# Side-chain recognition between a minibinder and a DUF29 protein

The target is a DUF29 domain-containing protein from Cyanobacteriota: MKKDTWLNQLQFLYEQDEHLWLTETIKLLKANRLAELDIQHLIEELEALSKRDKNRVESFLRQIIIHLLLWQYWSKEFELNHRHWQGEIATFRVQLNGYLSTNLEKYLLDNQEKIYQDAVFIVGQKTEISPHNFPLNCPYSLEQMLDRHWLPERN

The starting design is a minibinder of 92 residues: SKKRRNEMRKALQDLAEDTLDLVRDKGSPPEAKLATAQAIIAKLEELEAKHRGDPKEEVATLRKELALAKALIKAYEEIIRREIRRGRSSSQ

Predicted complex (target, then binder):
């Protein structure tokens, strides 16, 4: 059987029936028919898995930062809302700490400033606080953000 | 348990990212890429051994993802081995 013809059929199957594509892929792996594997779609599947987890931890960290900013800077609402903000921070810390892997932690470190800037923008949309009133760079270390016992000082 | 499933998910995430890093590596010589591929395969086989025979349905998704990672890294290992053989033939 010509490799290119069979590979084209497997690649087409990915678009039509991903479950059957997976079944055939596992058959090829078990039979050690490695040259016939659909490498392009295997890469896409692993990329999707990686992106899913990266998006999840990024979302958790962004929520932690948003609520730390509310805790630290939104004096108008603090008296009514601080217990709620502490609860949200605790919830997202539990979720994030339970989800992290070595690569995901590195991803968050590498992207911490972007995630902070997104959080500042969101807080600016939710409150009367101008984004210019927040620190230019993230004032929290990842260690602080993950520490279930840490909150910033208020002023 | 939930804790053990979470540890498997984390290990799988690390394997997937390590495999993708290797696939995307444009600068390393083929012999270095091969050593890396073999290290990833060894970690994957260790993970397979730890979780072989676990019948739980919620682990079935993780087995599928592990099989996909295995397929990619083993296919890429074969590509690298072919590159090494071609280079040795050309150096005559």
């Amino acid at each position: 059987m010509k490799k290119d013809t069979w590979l084209n059929q497997l690649q087409f199957l990915y678009e039509q029936d991903e479950h059957l594509w997976l079944t055939e892929t596992i058959k090829l792996l078990k039979a050690n028919r490695l040259a016939e594997l659909d490498i392009q779609h295997l890469i896409e599947e692993l990329e999707a898995l990686s992106k899913r987890d990266k998006n999840r931890v990024e979302s958790f960290l962004r929520q932690i930062i948003i609520h730390l900013l509310l805790w630290q800077y939104w004096s108008k609402e603090f008296e009514l809302n601080h217990r709620h903000w502490q609860g949200e921070i605790a919830t997202f810390r539990v979720q994030l700490n339970g989800y992290l892997s070595t690569n995901l932690e590195k991803y968050l470190l590498d992207n911490q400033e972007k995630i902070y800037q997104d959080a500042v923008f969101i807080v600016g949309q939710k409150t009367e606080i101008s984004p210019h009133n927040f620190p230019l760079n993230c004032p929290y270390s990842l260690e602080q953000m993950l520490d279930r016992h840490w909150l910033p000082e208020r002023n | 348990s939930k804790k053990r499933r979470n540890e498997m998910r984390k290990a799988l995430q690390d394997l997937a990212e390590d495999t993708l890093d290797l696939v995307r590596d444009k600068g390393s010589p083929p012999e270095a890429k091969l050593a890396t591929a073999q290290a990833i395969i060894a970690k994957l086989e260790e993970l397979e051994a730890k979780h072989r025979g676990d019948p739980k349905e919620e682990v079935a998704t993780l087995r599928k993802e592990l099989a996909l990672a295995k397929a990619l890294i083993k296919a890429y290992e074969e590509i690298i081995r072919r590159e090494i053989r071609r280079g040795r033939s050309s150096s005559q």

The site has two parts. The target's helices present a hydrophobic surface that includes Leu22, Leu29, Leu42, Ile43 and Leu46. Beside it lies a more polar region, where target residues Gly98 to Asn103 run through a short loop. The binder's helix 3 lies on the hydrophobic surface, while its helix 1 extends from that surface to the loop.

Every structure and binding outcome here comes from prediction, and none from measurement. Each design is made from, and compared with, the baseline, meaning the best design so far.

## 1. p.Glu78Pro

The p.Glu78Pro change is predicted to hurt binding severely. Binder Glu78, in helix 3, only grazes target Leu34 and Ala35, yet the proline variant cannot be placed reliably on the target. Proline lacks the amide hydrogen that helical bonding requires, so a disturbed helix is the likely cause. The starting design remains the baseline.

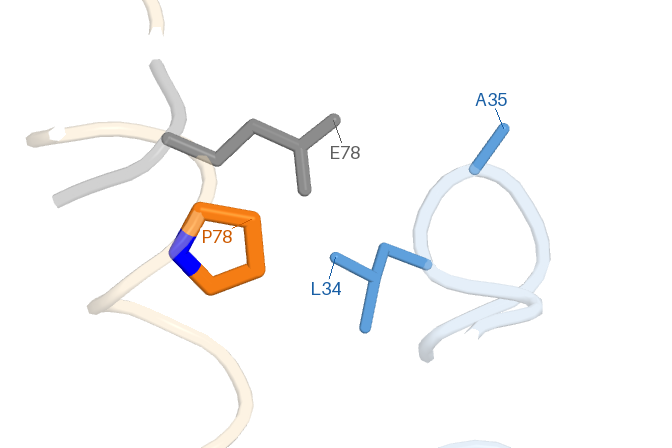
Mutation p.Glu78Pro near target Leu34 and Ala35, with the old side chain gray, the new one orange and target residues blue. In every panel, a dashed line is a polar contact in that particular model; the text follows the consensus of the predictions, so the two can differ.

## 2. p.Leu20Gly

Relative to the baseline, p.Leu20Gly gives a much poorer predicted binder. Leu20, in binder helix 1, rests against target Leu46 and Glu47; with glycine, no dependable binding arrangement emerges. Glycine both removes the packing side chain and favors helices poorly, and either effect could account for the loss. Leucine stays.

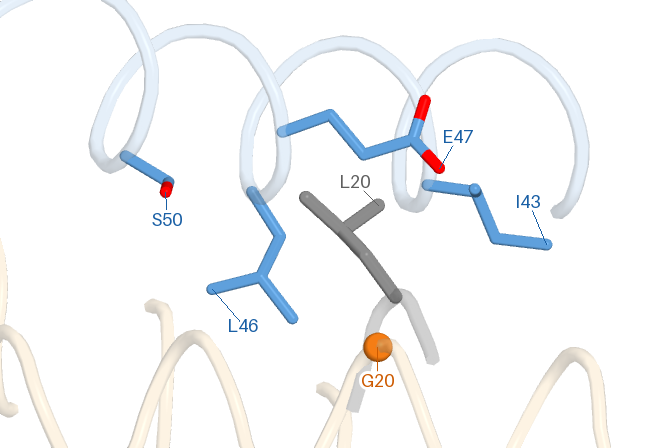
Mutation p.Leu20Gly with target Ile43, Leu46, Glu47 and Ser50.

## 3. p.Glu78Gln

Once p.Glu78Gln is made, the modelled interaction is strengthened. Glutamine brushes target Leu34 and Ala35 just as glutamate does, while binder Lys10 and Asp14 lose some contacts around the target loop. The contacts do not explain the gain, although a neutral, helix-compatible residue may suit these nonpolar neighbors better than a charged one. This design becomes the baseline.

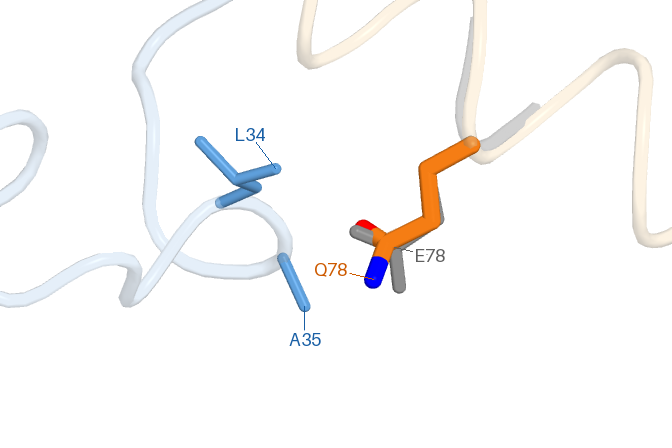
Mutation p.Glu78Gln beside target Leu34 and Ala35.

## 4. p.Gln13Ser

The p.Gln13Ser variant's affinity is estimated to be higher than the baseline's. In binder helix 1, Gln13 lies against target Asp53, Ser101 and Leu104. Serine instead hydrogen-bonds to target Ser101 and Asn103, and its backbone also bonds to the latter. A shorter polar side chain appears better placed to pair with the loop. The mutation is carried forward.

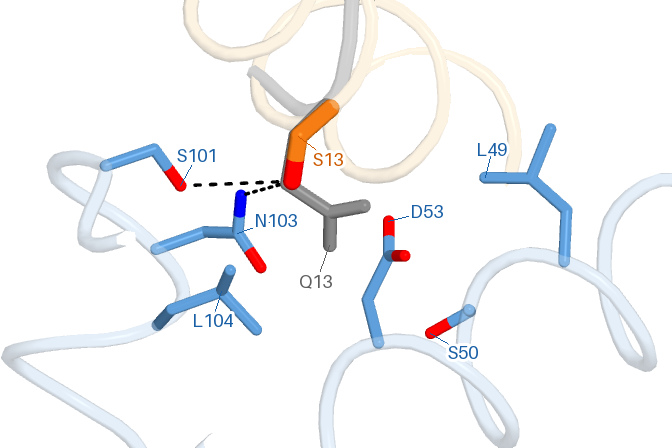
Mutation p.Gln13Ser among target Asp53, Ser101, Asn103 and Leu104.

## 5. p.Leu72Val

Modelling indicates that p.Leu72Val greatly weakens the interface. Leu72, in binder helix 3, meets target Leu42 and Ile43, whereas valine meets target Leu42 and Leu46. Nearby, binder Leu68 loses target Trp21, and binder Ala71 loses target Leu37. The shorter, β-branched side chain may alter how this stretch of helix is seated. Leucine is retained.

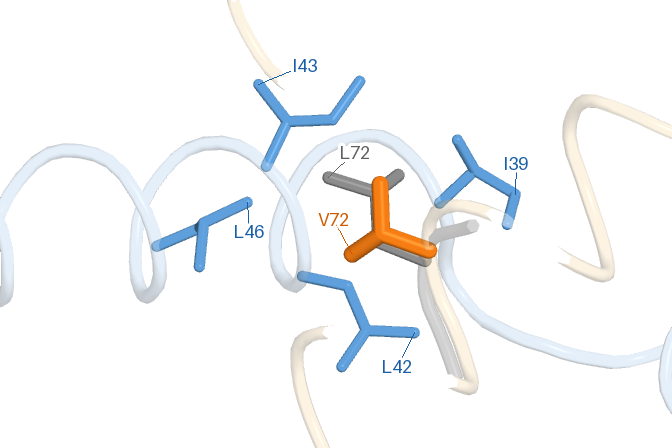
Mutation p.Leu72Val facing target Ile39, Leu42, Ile43 and Leu46.

## 6. p.Leu68Trp

The p.Leu68Trp change is expected to hurt binding badly. Binder Leu68, in helix 3, nestles among target Trp21, Leu22 and Leu42, and the tryptophan variant yields no trustworthy model of the complex. The indole ring is probably too bulky for the space that leucine fills. The baseline is unchanged.

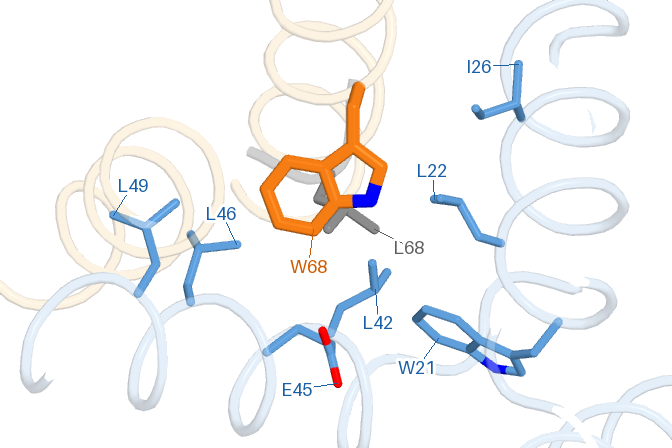
The p.Leu68Trp variant laid onto the earlier design's pose, with target Trp21, Leu22 and Leu42.

## 7. p.Lys10Phe and p.Glu17Leu

Together, p.Lys10Phe and p.Glu17Leu make a far poorer predicted binder than the baseline. Both lie in helix 1. Phenylalanine still contacts the target loop but lacks lysine's hydrogen bond to the backbone of target Asn97. Leucine keeps glutamate's contact with target Asn103 but forfeits its hydrogen bond to target Ser50 and salt bridge to target Lys54.

Binder Arg9, Ser13 and Asp14 also lose hydrogen bonds, while binder Arg24 and Leu72 gain packing. The added packing seems a poor exchange for polar pairing, though neither mutation can be blamed individually. Neither is kept.

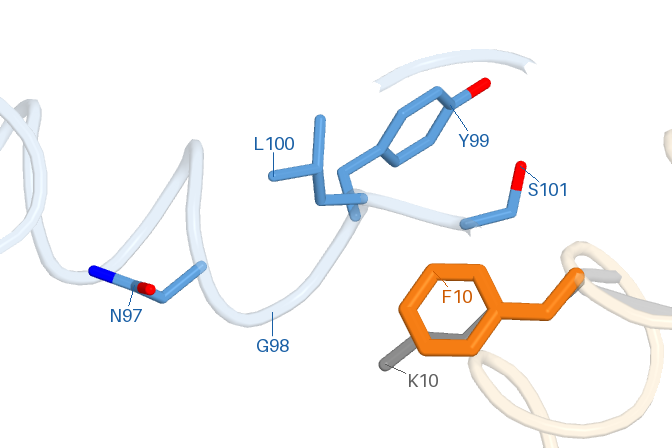
Mutation p.Lys10Phe along target residues Asn97 to Ser101.

## 8. p.Ala16Ile and p.Lys70Met

With p.Ala16Ile and p.Lys70Met in place, the computed interaction is stronger. In helix 1, isoleucine extends alanine's contact with target Leu46 to include target Leu49. In helix 3, methionine lies on target Leu29 as lysine does, but without a charge. Binder Asn6, Leu72 and Gln78 gain packing against target Gly98, Leu46 and Leu34, respectively.

Fuller coverage of the hydrophobic surface is a plausible explanation, but the two contributions cannot be separated. Both mutations enter the baseline.

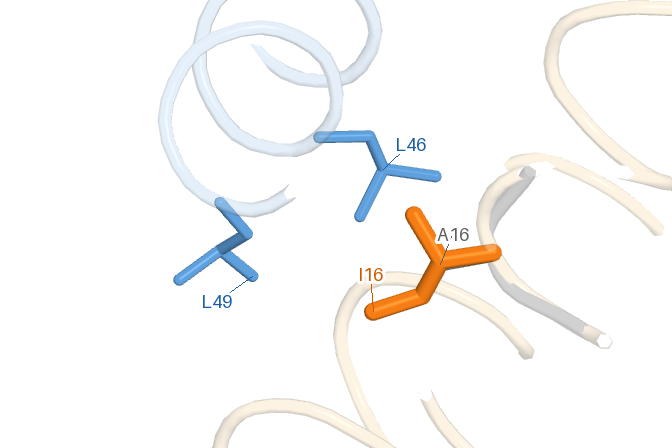
Mutation p.Ala16Ile beside target Leu46 and Leu49.

## 9. p.Ala69Tyr and p.Lys74Ser

The affinity of the variant carrying p.Ala69Tyr and p.Lys74Ser is estimated to be far below the baseline's. In helix 3, tyrosine presses on target Leu46 and Leu49, where alanine only skims the former. Serine gives up lysine's packing against target Leu34.

Despite some new contacts elsewhere, binder Leu68 loses target Leu42 and binder Ala71 loses target Leu29. The ring may displace the helix, the serine may leave a gap, or both. The pair is set aside.

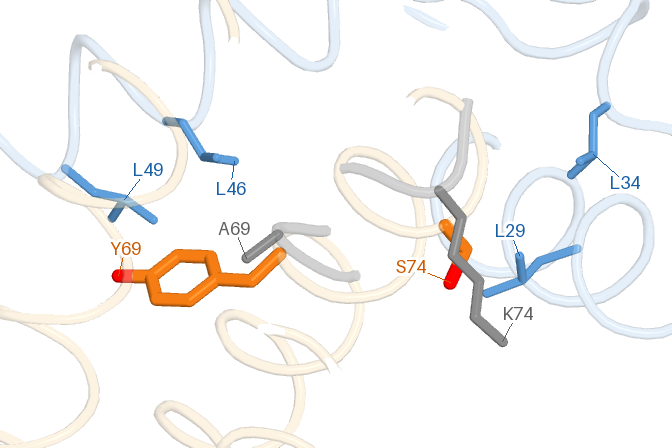
Mutations p.Lys74Ser and p.Ala69Tyr with target Leu29, Leu34, Leu46 and Leu49.

## 10. p.Ser13Asn

In the model, p.Ser13Asn leaves the interface about as strong as before. Asparagine keeps serine's hydrogen bond to target Ser101, bonds to target Asp53 in place of Asn103, and touches target Leu104. Binder Glu17 loses its salt bridge to target Lys54. Either compact polar residue apparently serves here, and serine stays.

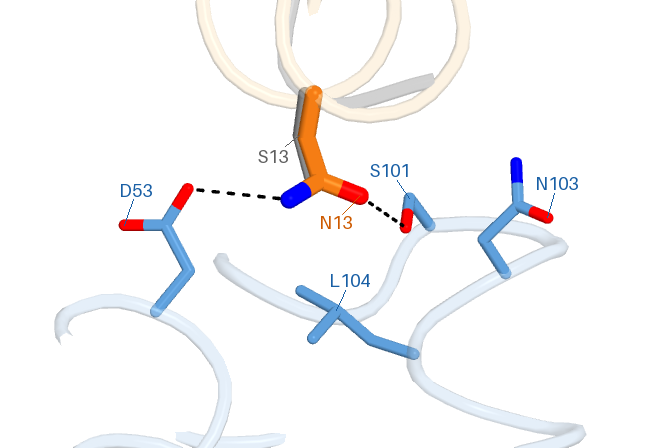
Mutation p.Ser13Asn among target Asp53, Ser101, Asn103 and Leu104.

## 11. p.Arg24Asp

The p.Arg24Asp change is predicted to be roughly neutral for binding. Arg24, in binder helix 1, forms a salt bridge with target Glu47, whereas aspartate has no lasting contact. Binder Lys10 gains a hydrogen bond to the backbone of target Leu100. Tolerance of a charge reversal suggests that the bridge contributes little, as is common when water competes for both charges. Arginine remains.

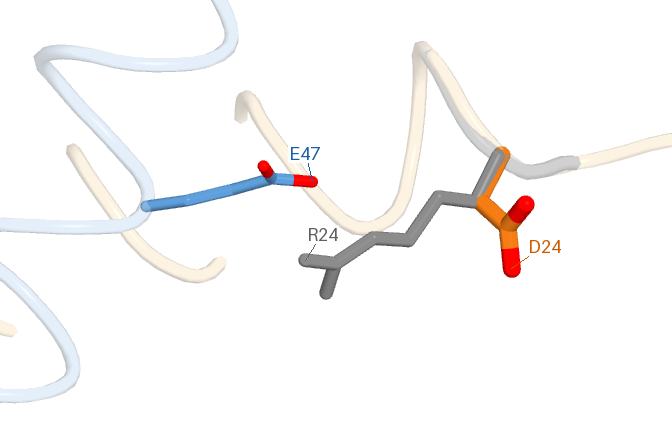
Mutation p.Arg24Asp near target Glu47.

## 12. p.Asn6Asp and p.Thr19Ile

Relative to the baseline, p.Asn6Asp with p.Thr19Ile gives a binder predicted to be about equivalent. In helix 1, aspartate loosens asparagine's contact with target Gly98, while isoleucine takes threonine's place against target Leu46. Both effects may be small, or they may cancel. Neither mutation is adopted.

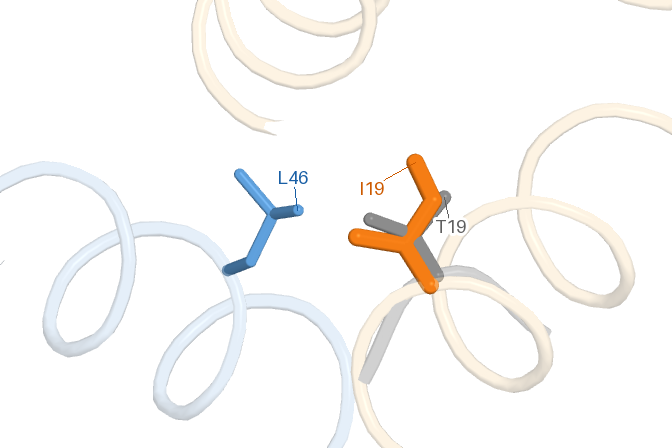
Mutation p.Thr19Ile beside target Leu46.

## 13. p.Asp14Ala and p.Leu68Trp

Once p.Asp14Ala and p.Leu68Trp are made, the modelled interaction is severely undermined. Asp14, in binder helix 1, hydrogen-bonds to target Ser101 and Asn103 and to the backbone of target Thr102 and Asn103; alanine makes none of these bonds. Tryptophan loses leucine's contact with target Trp21 and spreads toward target Glu45 and Leu49.

Binder Ser13 also loses its bond to target Ser101, and binder Ala67 parts from target Ile26. Since the tryptophan alone is very damaging in design 6, the alanine's share is uncertain. The baseline stands.

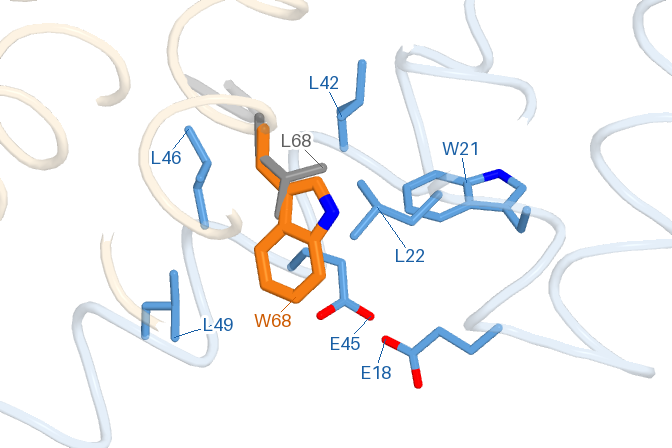
Mutation p.Leu68Trp among target Trp21, Leu22, Leu42, Glu45 and Leu49.

## 14. p.Met70Phe

The p.Met70Phe variant's estimated affinity is close to the baseline's. Both side chains lean on target Leu29 from helix 3. This position seems to have room for a ring, but the ring finds no additional partner. Methionine is retained.

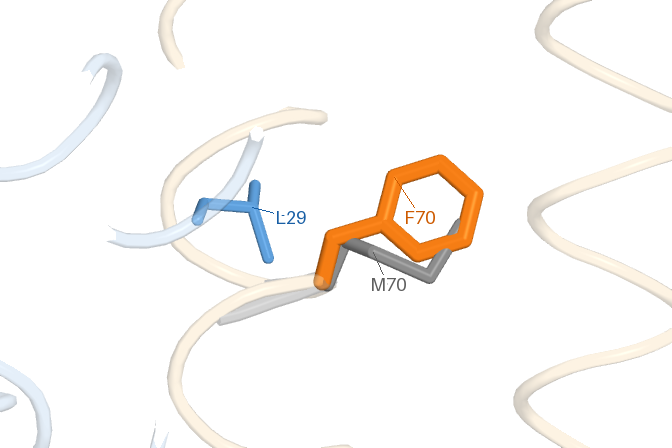
Mutation p.Met70Phe next to target Leu29.

## 15. p.Lys10Thr and p.Asp14Ser

Modelling indicates that p.Lys10Thr and p.Asp14Ser together weaken the interface. Threonine still touches target Leu100 and Ser101, but loses lysine's contacts with target Asn97, Gly98 and Tyr99. Serine replaces aspartate's network with only a bond from its own backbone to target Asn103, and binder Ser13 no longer bonds to target Ser101. The shorter pair probably reaches too little of the loop, though their separate costs are unknown. Neither is carried forward.

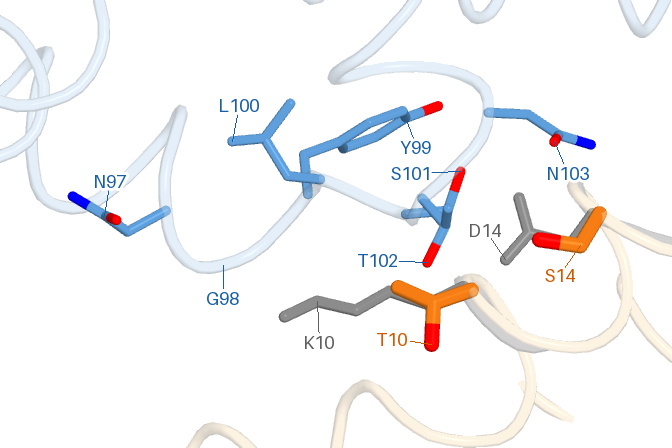
Mutations p.Lys10Thr and p.Asp14Ser along target residues Asn97 to Asn103.

## 16. p.Asp14Asn

The p.Asp14Asn change is computed to be essentially neutral for binding. Asparagine reproduces aspartate's hydrogen bonds to target Ser101, Thr102 and Asn103, although binder Arg9 loses its bond to the backbone of target Gly98. Shape and hydrogen bonding thus appear to matter more here than charge. Aspartate stays.

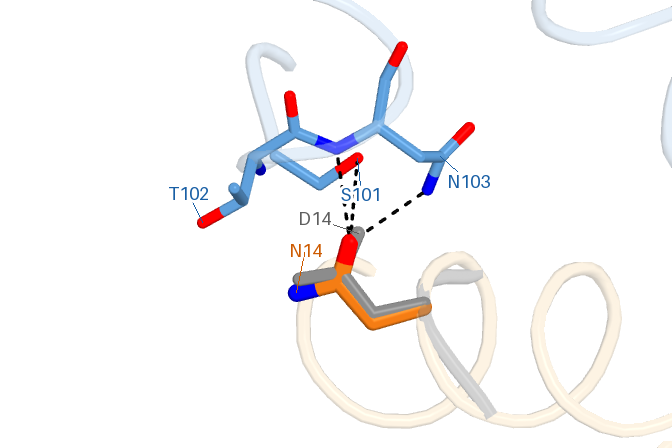
Mutation p.Asp14Asn with target Ser101, Thr102 and Asn103.

## 17. p.Thr19Ile

On its own, p.Thr19Ile makes a binder predicted to be on a par with the baseline. Either β-branched residue rests on target Leu46. Elsewhere, binder Lys10 gains a bond to the backbone of target Leu100 and binder Ile79 meets target Ile39, while binder Asn6 loses target Gly98. In keeping with design 12, added hydrophobicity brings no evident benefit here. Threonine remains.

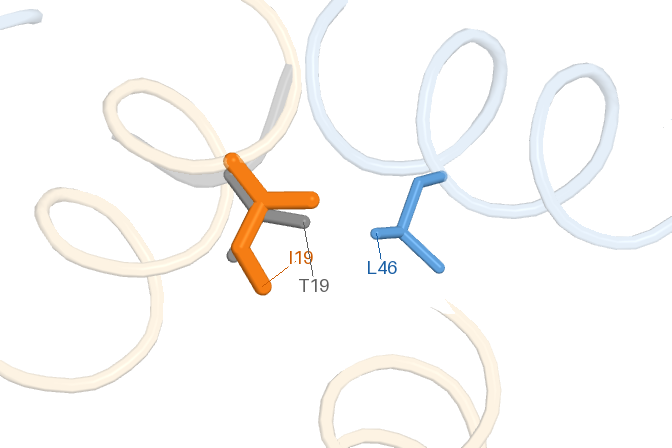
Mutation p.Thr19Ile with target Leu46.

## 18. p.Gln78Met

The p.Gln78Met variant's affinity is estimated to be near the baseline's. Glutamine lies against target Leu34, and methionine reaches target Ala35 as well. Both are uncharged and comfortable in a helix, which may be all this position needs. Glutamine is kept.

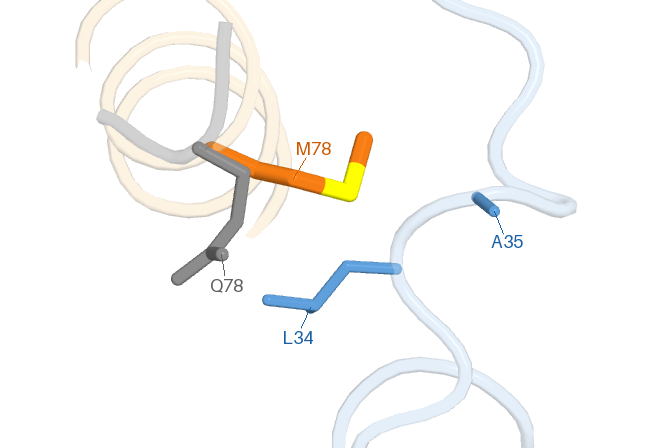
Mutation p.Gln78Met beside target Leu34 and Ala35.

## The resulting binder

The best design overall is design 8, which carries p.Gln13Ser, p.Ala16Ile, p.Lys70Met and p.Glu78Gln. It is predicted to bind far better than the starting design, and its interface is modelled with confidence.

Its sequence is: SKKRRNEMRKALSDLIEDTLDLVRDKGSPPEAKLATAQAIIAKLEELEAKHRGDPKEEVATLRKELALAMALIKAYEQIIRREIRRGRSSSQ

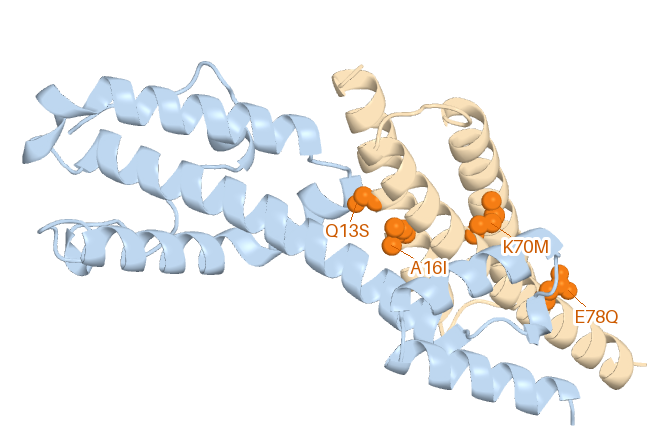
The whole final complex, with the target pale blue, the binder pale orange and the side chains that differ from the start as orange spheres.

## What this target asks of a binder

On the hydrophobic surface, the predictions favor close fit, with leucines at binder positions 20, 68 and 72. Isoleucine at 16 and methionine at 70 are favored as a pair, and phenylalanine also serves at 70. Position 78 does best with an uncharged, helix-compatible residue such as glutamine or methionine.

Around the target loop, the predictions favor hydrogen bonding: serine or asparagine at binder position 13, and aspartate or asparagine at 14. They also support keeping binder Lys10 and Glu17, although that evidence comes only from paired mutations. Binder positions 19 and 24 are more permissive, accepting isoleucine and aspartate, respectively.

The changes to avoid, by these predictions, are those likely to disturb a binder helix or its seating: proline at 78, glycine at 20, valine at 72, tryptophan at 68, and tyrosine at 69 combined with serine at 74. Combinations that strip hydrogen bonds from the target loop are also disfavored, even when they add packing elsewhere.